The target was the MJ1316 RNA cyclic group end recognition domain-containing protein from Euryarchaeota.

Target sequence: MRTSHRLLLRFYHDPGYDFSRIEVEYADRGAPGDRSTVHGDRVVALDAQYLEVDAGTHVACIPYHRVRRILYDGEIVWERDWP

Starting nanobody, numbered sequentially along the chain: EVQLVESGGGVVQPGGSLRLSCAASGFTLSDNRMYWYRQAAGIERELIASINSDGSTYYVKSVKGRFTISRDNSENTMYLQMNSLRAEDTGLYYCAKIEIDSDYYDSDRVPATMYWGQGTLVTVSS

Modelled complex:
Amino acid sequence: MRTSHRLLLRFYHDPGYDFSRIEVEYADRGAPGDRSTVHGDRVVALDAQYLEVDAGTHVACIPYHRVRRILYDGEIVWERDWP
Amino acid sequence: EVQLVESGGGVVQPGGSLRLSCAASGFTLSDNRMYWYRQAAGIERELIASINSDGSTYYVKSVKGRFTISRDNSENTMYLQMNSLRAEDTGLYYCAKIEIDSDYYDSDRVPATMYWGQGTLVTVSS
Repeated sequence: MRTSHRLLLRFYHDPGYDFSRIEVEYADRGAPGDRSTVHGDRVVALDAQYLEVDAGTHVACIPYHRVRRILYDGEIVWERDWP
Repeated sequence: EVQLVESGGGVVQPGGSLRLSCAASGFTLSDNRMYWYRQAAGIERELIASINSDGSTYYVKSVKGRFTISRDNSENTMYLQMNSLRAEDTGLYYCAKIEIDSDYYDSDRVPATMYWGQGTLVTVSS
């Protein structure tokens, strides 16, 4: 299990945390700066191989290996060294 | 052939309730993550709720606490119970299913196809 996946599951299931305060930054070729950020309220599900995010008119599936940062209340709680 | 047929829409007063149904055929509803979307006039459709195969649910903030998604596996049917309806809930309501290519490897995203029903109209008259 990827560290980003394990951390997101912890924040999602632990009643001491508010998942709506989570932000997930991921690699997104074609987006400004080749990255995108999704708010925890837009995370539909944490599946085995990817997270599902509400992308407006559709659901996008983001593999955990593309996650660059996880923030809680605006503070980085995990960060990948991404080339 | 995958088919999704919504029903139960109608005209209701603010504060009222409606129950929408989504009858599925061509696949087992309980083996899939299912979604409810809505589309108001002049805007793009938006996700409002989903239910996973394990029964876990997701709701957007604007409907959480007012809407309840459920399913009846013996009838291969999903439901949306809508309480405390407001004028802004007016729109065409769609159920949807996602199909994901598990063999695809993309540096950014996994390809997914959404299958849609034809929609059922909900009008909340002020």

All structures and binding effects here were computed rather than measured, and they could be mistaken.

The first variant, I98R, was predicted to bind less well than the starting design. In the nanobody's CDR3 loop, I98 had rested against V59 on a strand of the target. With arginine there, the complex could not be placed reliably, perhaps because a long, charged side chain suited that nonpolar contact poorly. The starting design remained the current lead.

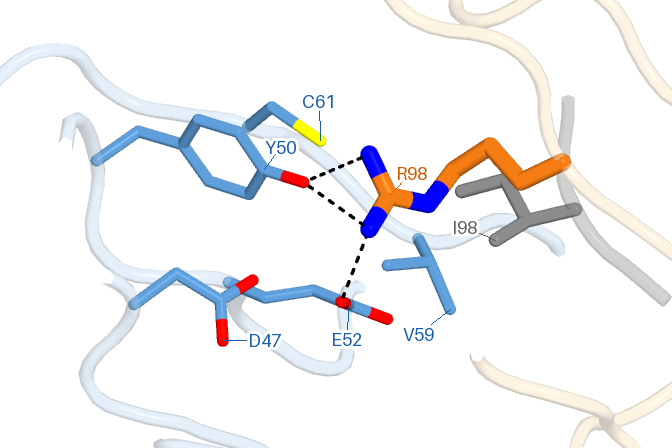
I98R near target residues Y50, E52, V59 and C61, with the old side chain in gray, the new one in orange and the target's residues in blue. Throughout, dashed lines are the polar contacts of just the one model drawn; the text goes by what most predictions agree on, which may be fewer bonds.

For S50I+D106I, the computed result was weaker binding. Both positions had been peripheral, with S50 in CDR2 grazing target V44 and D106 in CDR3 grazing target H65. Swapping these polar residues for isoleucines left no trustworthy binding arrangement, and such faint original contacts did not explain why.

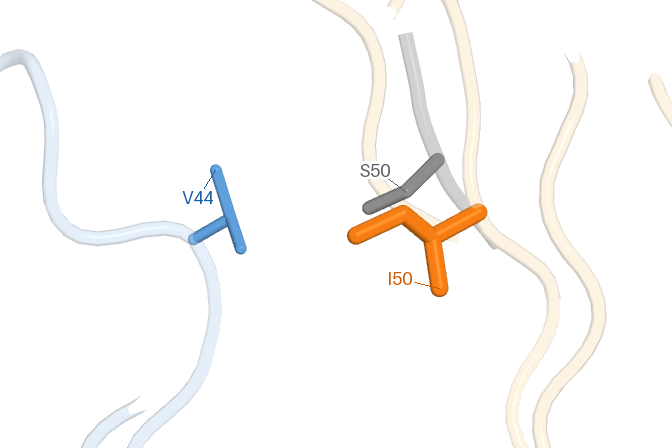
The S50I edit beside target V44.

Next came S50G+Y58F, which worsened predicted binding. In CDR2, Y58 had lain against target V43 and V44 and hydrogen-bonded to the backbone of target D41. Phenylalanine keeps the ring but lacks the hydroxyl for such a bond, while glycine makes a backbone more flexible. Either could have mattered, but the variant's placement was too uncertain to tell.

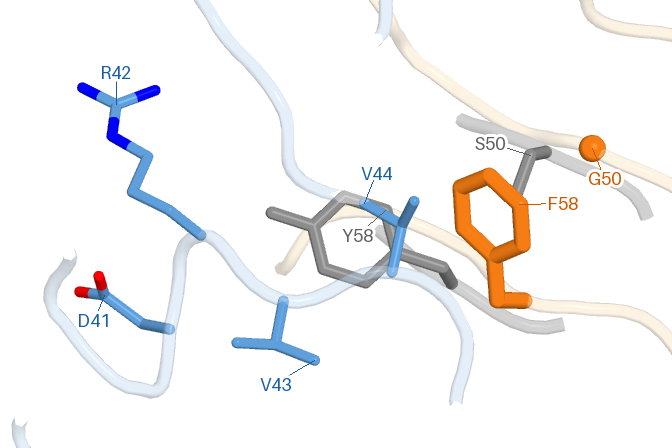
S50G+Y58F with target residues D41, R42, V43 and V44.

In modelled binding, the I100V variant was improved. This CDR3 position leaned on target Y50 both before and after the edit. Valine is branched and nonpolar like isoleucine but one carbon smaller, so it may have fitted more comfortably beside the ring, though the unchanged contact offered no clear reason. This variant became the current lead.

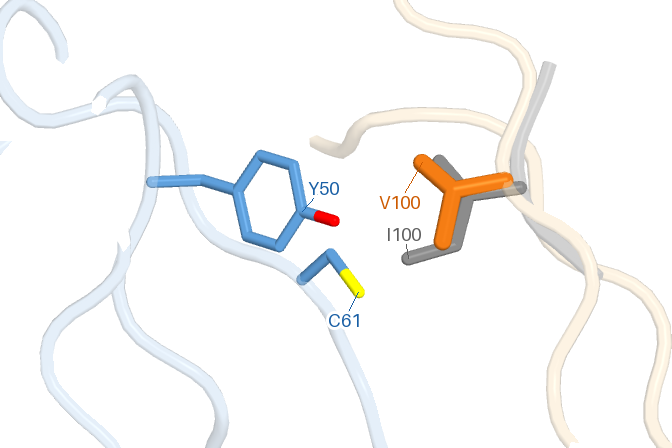
I100V next to target Y50 and C61.

The prediction for Y35F+I98W was much weaker binding. Y35 in CDR1 had hydrogen-bonded to target E52, and both it and binder I98 had touched target V59. The pair removed the bonding hydroxyl and added a bulky ring nearby, and no dependable complex emerged. A lost bond and crowding were both plausible causes.

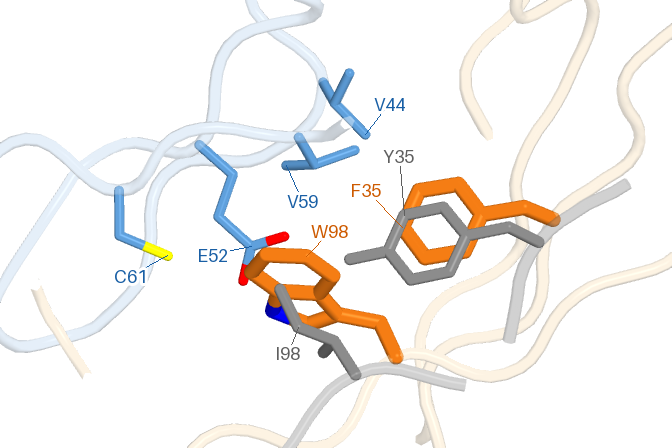
Y35F+I98W among target residues V44, E52, V59 and C61.

Then came D108W+V110F in CDR3, which strengthened predicted binding. D108 had formed salt bridges with target R29 and R66. Tryptophan gave those up and spread across target A27, D28, R29 and R66, a patch that may suit it because arginines can lie against broad aromatic rings.

At position 110, phenylalanine kept the contacts with target Y50 and P63 and the backbone hydrogen bond to C61, while its side chain traded C61 for Q49. Binder V100 also reached target C61, and binder S102 gained a hydrogen bond to target Q49. Both edits went into the current lead, sharing the credit.

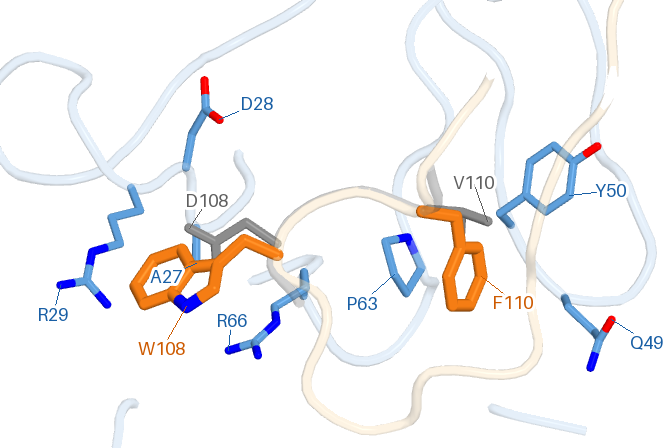
D108W+V110F with target residues A27, D28, R29, Q49, Y50, P63 and R66.

Predicted binding of the W108E variant was badly impaired. Where tryptophan had covered target A27, D28, R29 and R66, glutamate only brushed the arginines. The neighbouring binder residue R109 also lost its salt bridge to target D28 and its contacts with A60 and I62. This suggested that the ring helped seat that stretch of CDR3, and that a charge opposite to the arginines was no substitute.

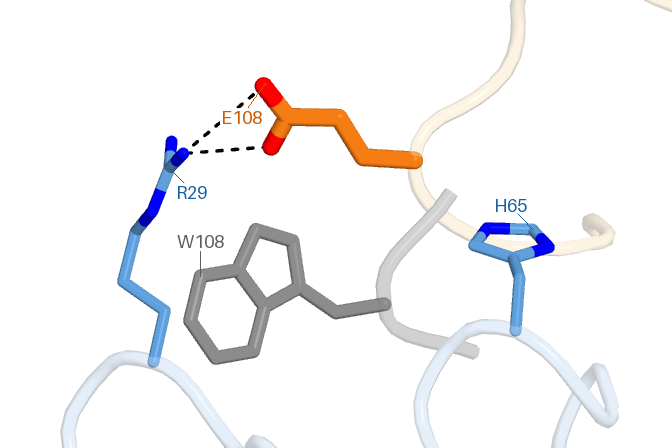
W108E near target R29 and H65, with the old binder laid onto the new pose.

Computed binding for I98M+W108D was far weaker. The edits replaced the branched residue beside target V59 with a flexible methionine and put a small acid back at the target patch around R29 and R66. The resulting geometry was unreliable. Losing tryptophan probably contributed, given W108E, but methionine's share was unknown.

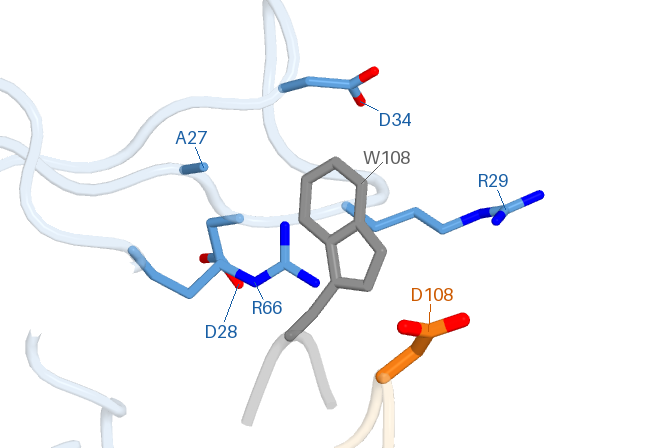
W108D near target D28, R29, D34 and R66, with the variant laid onto the earlier design's pose.

Another pair, V100I+F110V, sharply worsened modelled binding. Both edits restored starting residues, and these made familiar contacts: I100 with target Y50, and V110 with target Y50, C61 and P63. The touch from position 110 to target Q49 disappeared, as did the hydrogen bonds from binder S102 to target Q49 and from the binder's S107 backbone to target R66. Binder R109 also left target A60. The cost may therefore have come from small shifts along the loop.

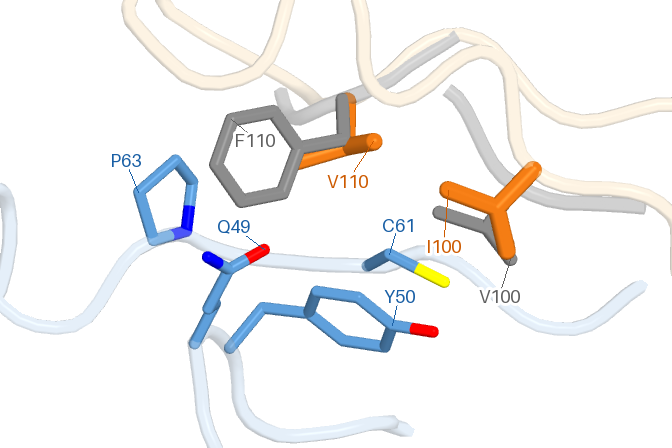
V100I+F110V beside target Q49, Y50, C61 and P63.

The N52I+R109L variant was greatly impaired in computed binding. N52 in CDR2 had made no lasting contact, whereas R109 had paired with target D28 and lain along A60 and I62. Leucine can offer nonpolar contact but no salt bridge. That made R109L the likelier cause, although the edits were not separated and the complex had no convincing placement.

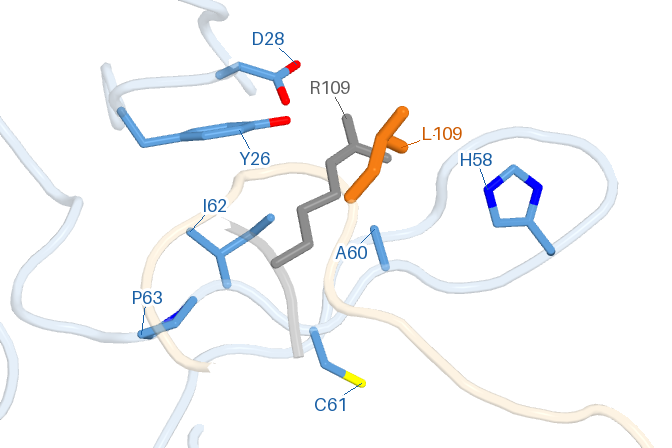
R109L near target D28, A60 and I62, with the variant laid onto the earlier design's pose.

For M114T, the prediction was much weaker binding. This CDR3 methionine had only skimmed target V59, yet with the shorter, more polar threonine the nanobody had no well-defined position on the target. The contacts did not explain so large an effect. One possibility was that methionine supported the shape of the loop itself.

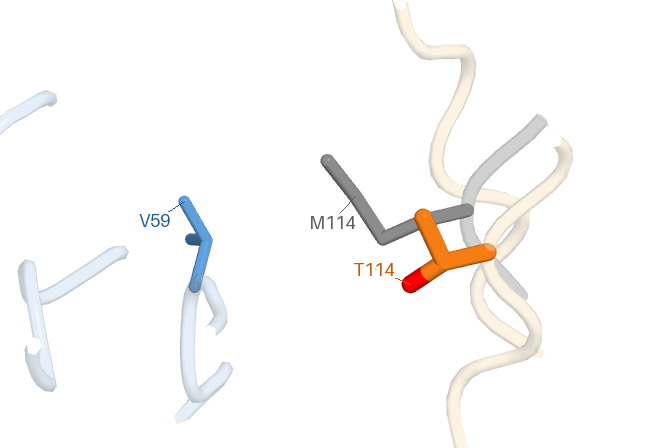
M114T beside target V59.

W108Q+R109V followed, and it lowered predicted binding steeply. Glutamine lacked the broad ring that had covered target A27 through R29, and valine had neither the reach nor the charge to pair with target D28. No reliable structure showed what happened, but the pair presumably removed adjacent holds on the same part of the target.

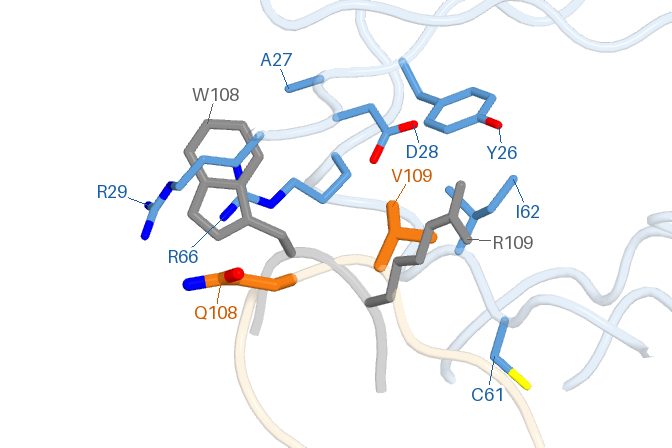
W108Q+R109V with target residues A27, D28, R29, I62 and R66.

In the predictions, binding of Y35F+S50G was severely impaired. Y35 had touched target E52 and V59 and hydrogen-bonded to E52, while S50 had scarcely reached target V44. The new contacts could not be assigned with confidence. The missing tyrosine hydroxyl was a reasonable suspect, though each edit had already appeared in a poorer variant and neither had been tested alone.

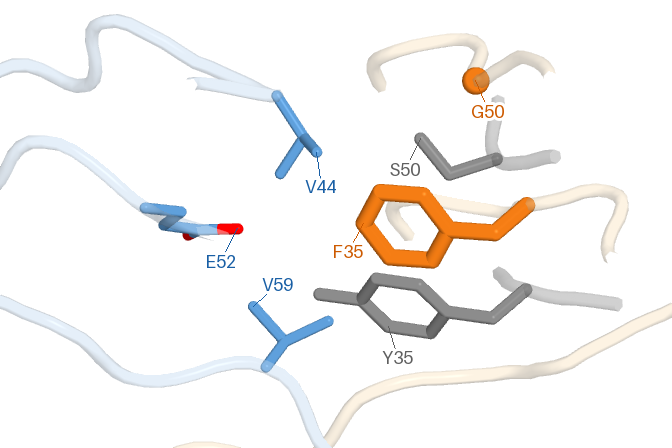
Y35F+S50G near target V44, E52 and V59.

The computed outcome for Y35G+A112S was far weaker binding. Glycine removed the whole side chain that had met target E52 and V59, and serine added a hydroxyl where A112 in CDR3 had lightly touched target C61. The binding geometry became uncertain. Losing the tyrosine seemed the larger disruption, but serine could have contributed.

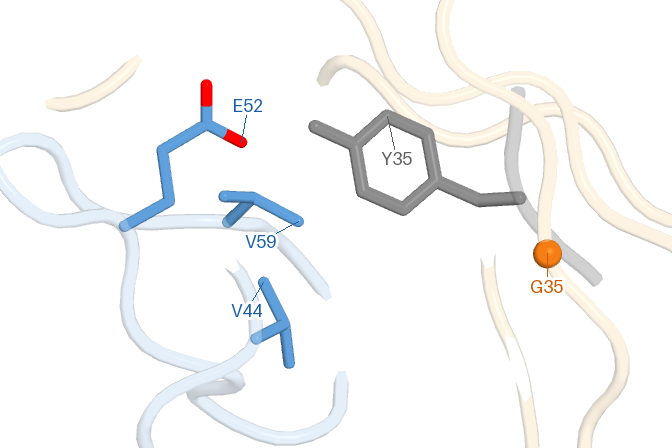
Y35G with target residues V44, E52 and V59.

Next was W108D+R109E, which worsened modelled binding. D108 stayed well engaged, forming salt bridges with target R29 and R66 and a hydrogen bond to the R29 backbone, but it sat near the like charge of target D28. E109 lost the salt bridge to D28 and only skirted the target strand from A60 to P63. Two acids so close to a target acid probably brought some repulsion, although the contacts did not explain why the drop was milder than for W108E.

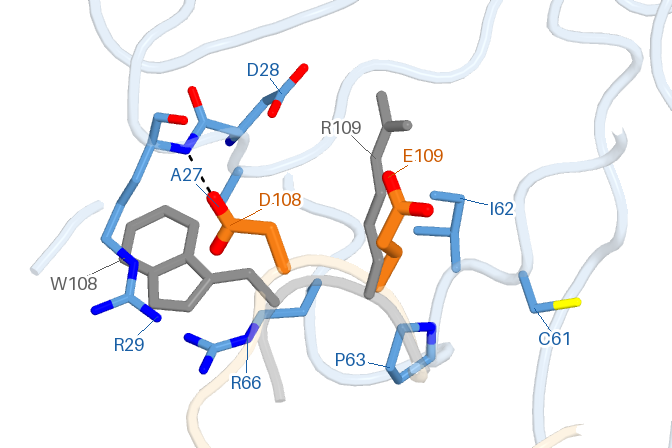
W108D+R109E among target residues D28, R29, I62, P63 and R66.

Binding of the S102D+W108D variant was predicted to be heavily impaired. In CDR3, D102 lost serine's hydrogen bond to target Q49 and found no stable partner. D108 formed a salt bridge with target R29 and a backbone hydrogen bond to R66, but no longer covered A27 or D28. Here too, charge pairing seemed unable to make up for what was lost.

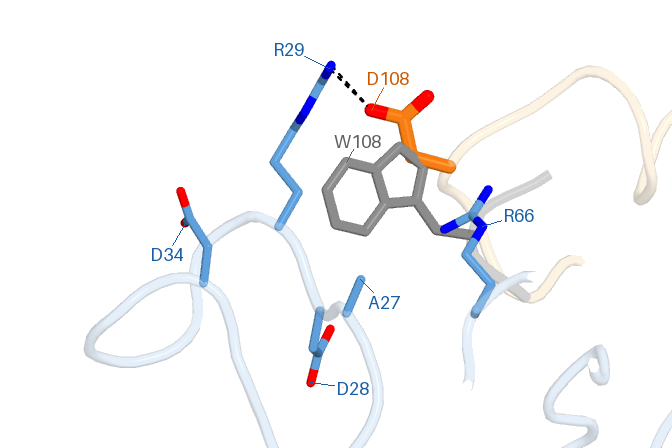
W108D beside target A27, D28, R29, D34 and R66.

For W108D+F110G, computed binding was much weaker. The pair removed both the ring over the target's R29 patch and the ring against target Q49, Y50 and P63, leaving no credible bound arrangement. Glycine may also have loosened the stretch of backbone that had hydrogen-bonded to target C61.

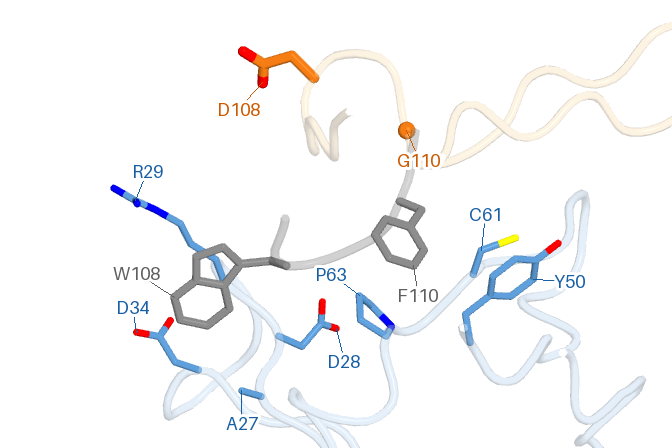
W108D+F110G near target R29, Y50, C61 and P63, with the variant laid onto the earlier design's pose.

Then came R33F+R109F, which reduced predicted binding. R33 in CDR1 had formed salt bridges with target D47 and E52 and a hydrogen bond to Y50. Phenylalanine still touched both acids but could not balance their charge. F109 lost the pairing with target D28 and only grazed C61 and P63. The hydrogen bonds from binder S102 to target Q49 and binder F110 to target C61 also vanished. The current lead still carried I100V+D108W+V110F.

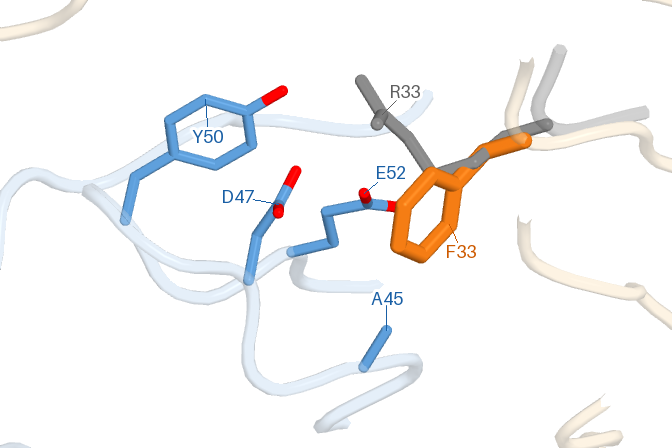
R33F with target residues A45, D47, Y50 and E52.

In modelled binding, the F110V+A112Y variant was improved. V110 gave up target Q49 but lay against Y50, C61 and P63 and kept the backbone bond to C61. Where alanine had hardly reached the target, Y112 settled against V59 and C61 and hydrogen-bonded to the V59 backbone.

The interface also shifted elsewhere. Binder Y58 exchanged its bond to target D41 for one to D54 and gained contact with R42, while framework L47 gained a backbone bond with target G56. Binder Y35 and Y37 lost their contacts with target V59 and T57, respectively. The new tyrosine plausibly drove the gain, since F110V had earlier been part of a much poorer variant, but it was never tested alone. Both edits were kept.

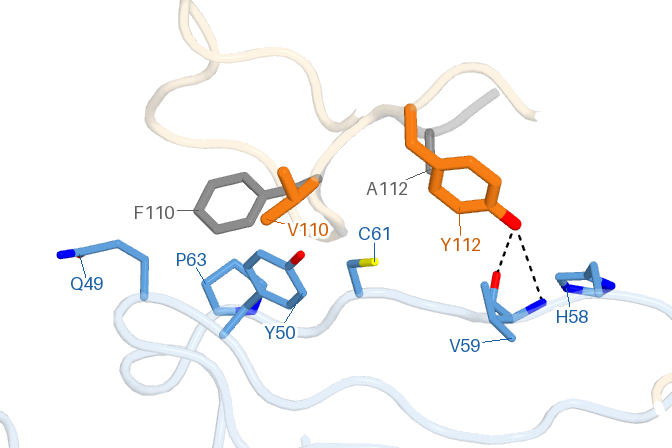
F110V+A112Y beside target Y50, V59, C61 and P63.

That variant was the best overall. It differed from the start by I100V+D108W+A112Y and was predicted to bind far better, with a confidently modelled interface.

Final sequence: EVQLVESGGGVVQPGGSLRLSCAASGFTLSDNRMYWYRQAAGIERELIASINSDGSTYYVKSVKGRFTISRDNSENTMYLQMNSLRAEDTGLYYCAKIEVDSDYYDSWRVPYTMYWGQGTLVTVSS

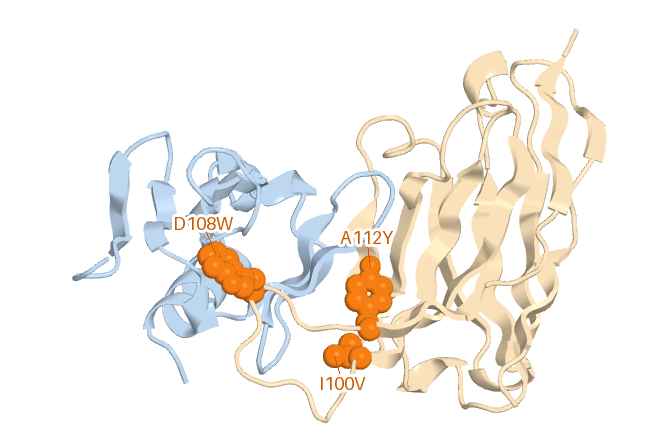
The whole final complex, with the target in pale blue, the binder in pale orange and the side chains that differ from the start as orange spheres.

The predictions favored a binder whose CDR3 followed the target strand from V59 to P63 and covered the patch around R29 and R66. That meant a broad aromatic residue at binder position 108 and an arginine at 109 to pair with target D28. Position 110 took a hydrophobic residue with its backbone bonded to target C61. Phenylalanine served alongside A112, while the best combination was valine with a tyrosine at 112. At position 100, valine was preferred to isoleucine against target Y50.

Outside CDR3, the favored designs kept R33 opposite target D47 and E52, Y35 bonded to target E52, and Y58 against target V43 and V44, though the evidence for these came only from paired edits. The clearest things to avoid, each tested alone, were arginine at 98, glutamate at 108 and threonine at 114. Paired edits also argued against returning aspartate to 108, replacing R109, or stripping the hydroxyl from Y35 or Y58.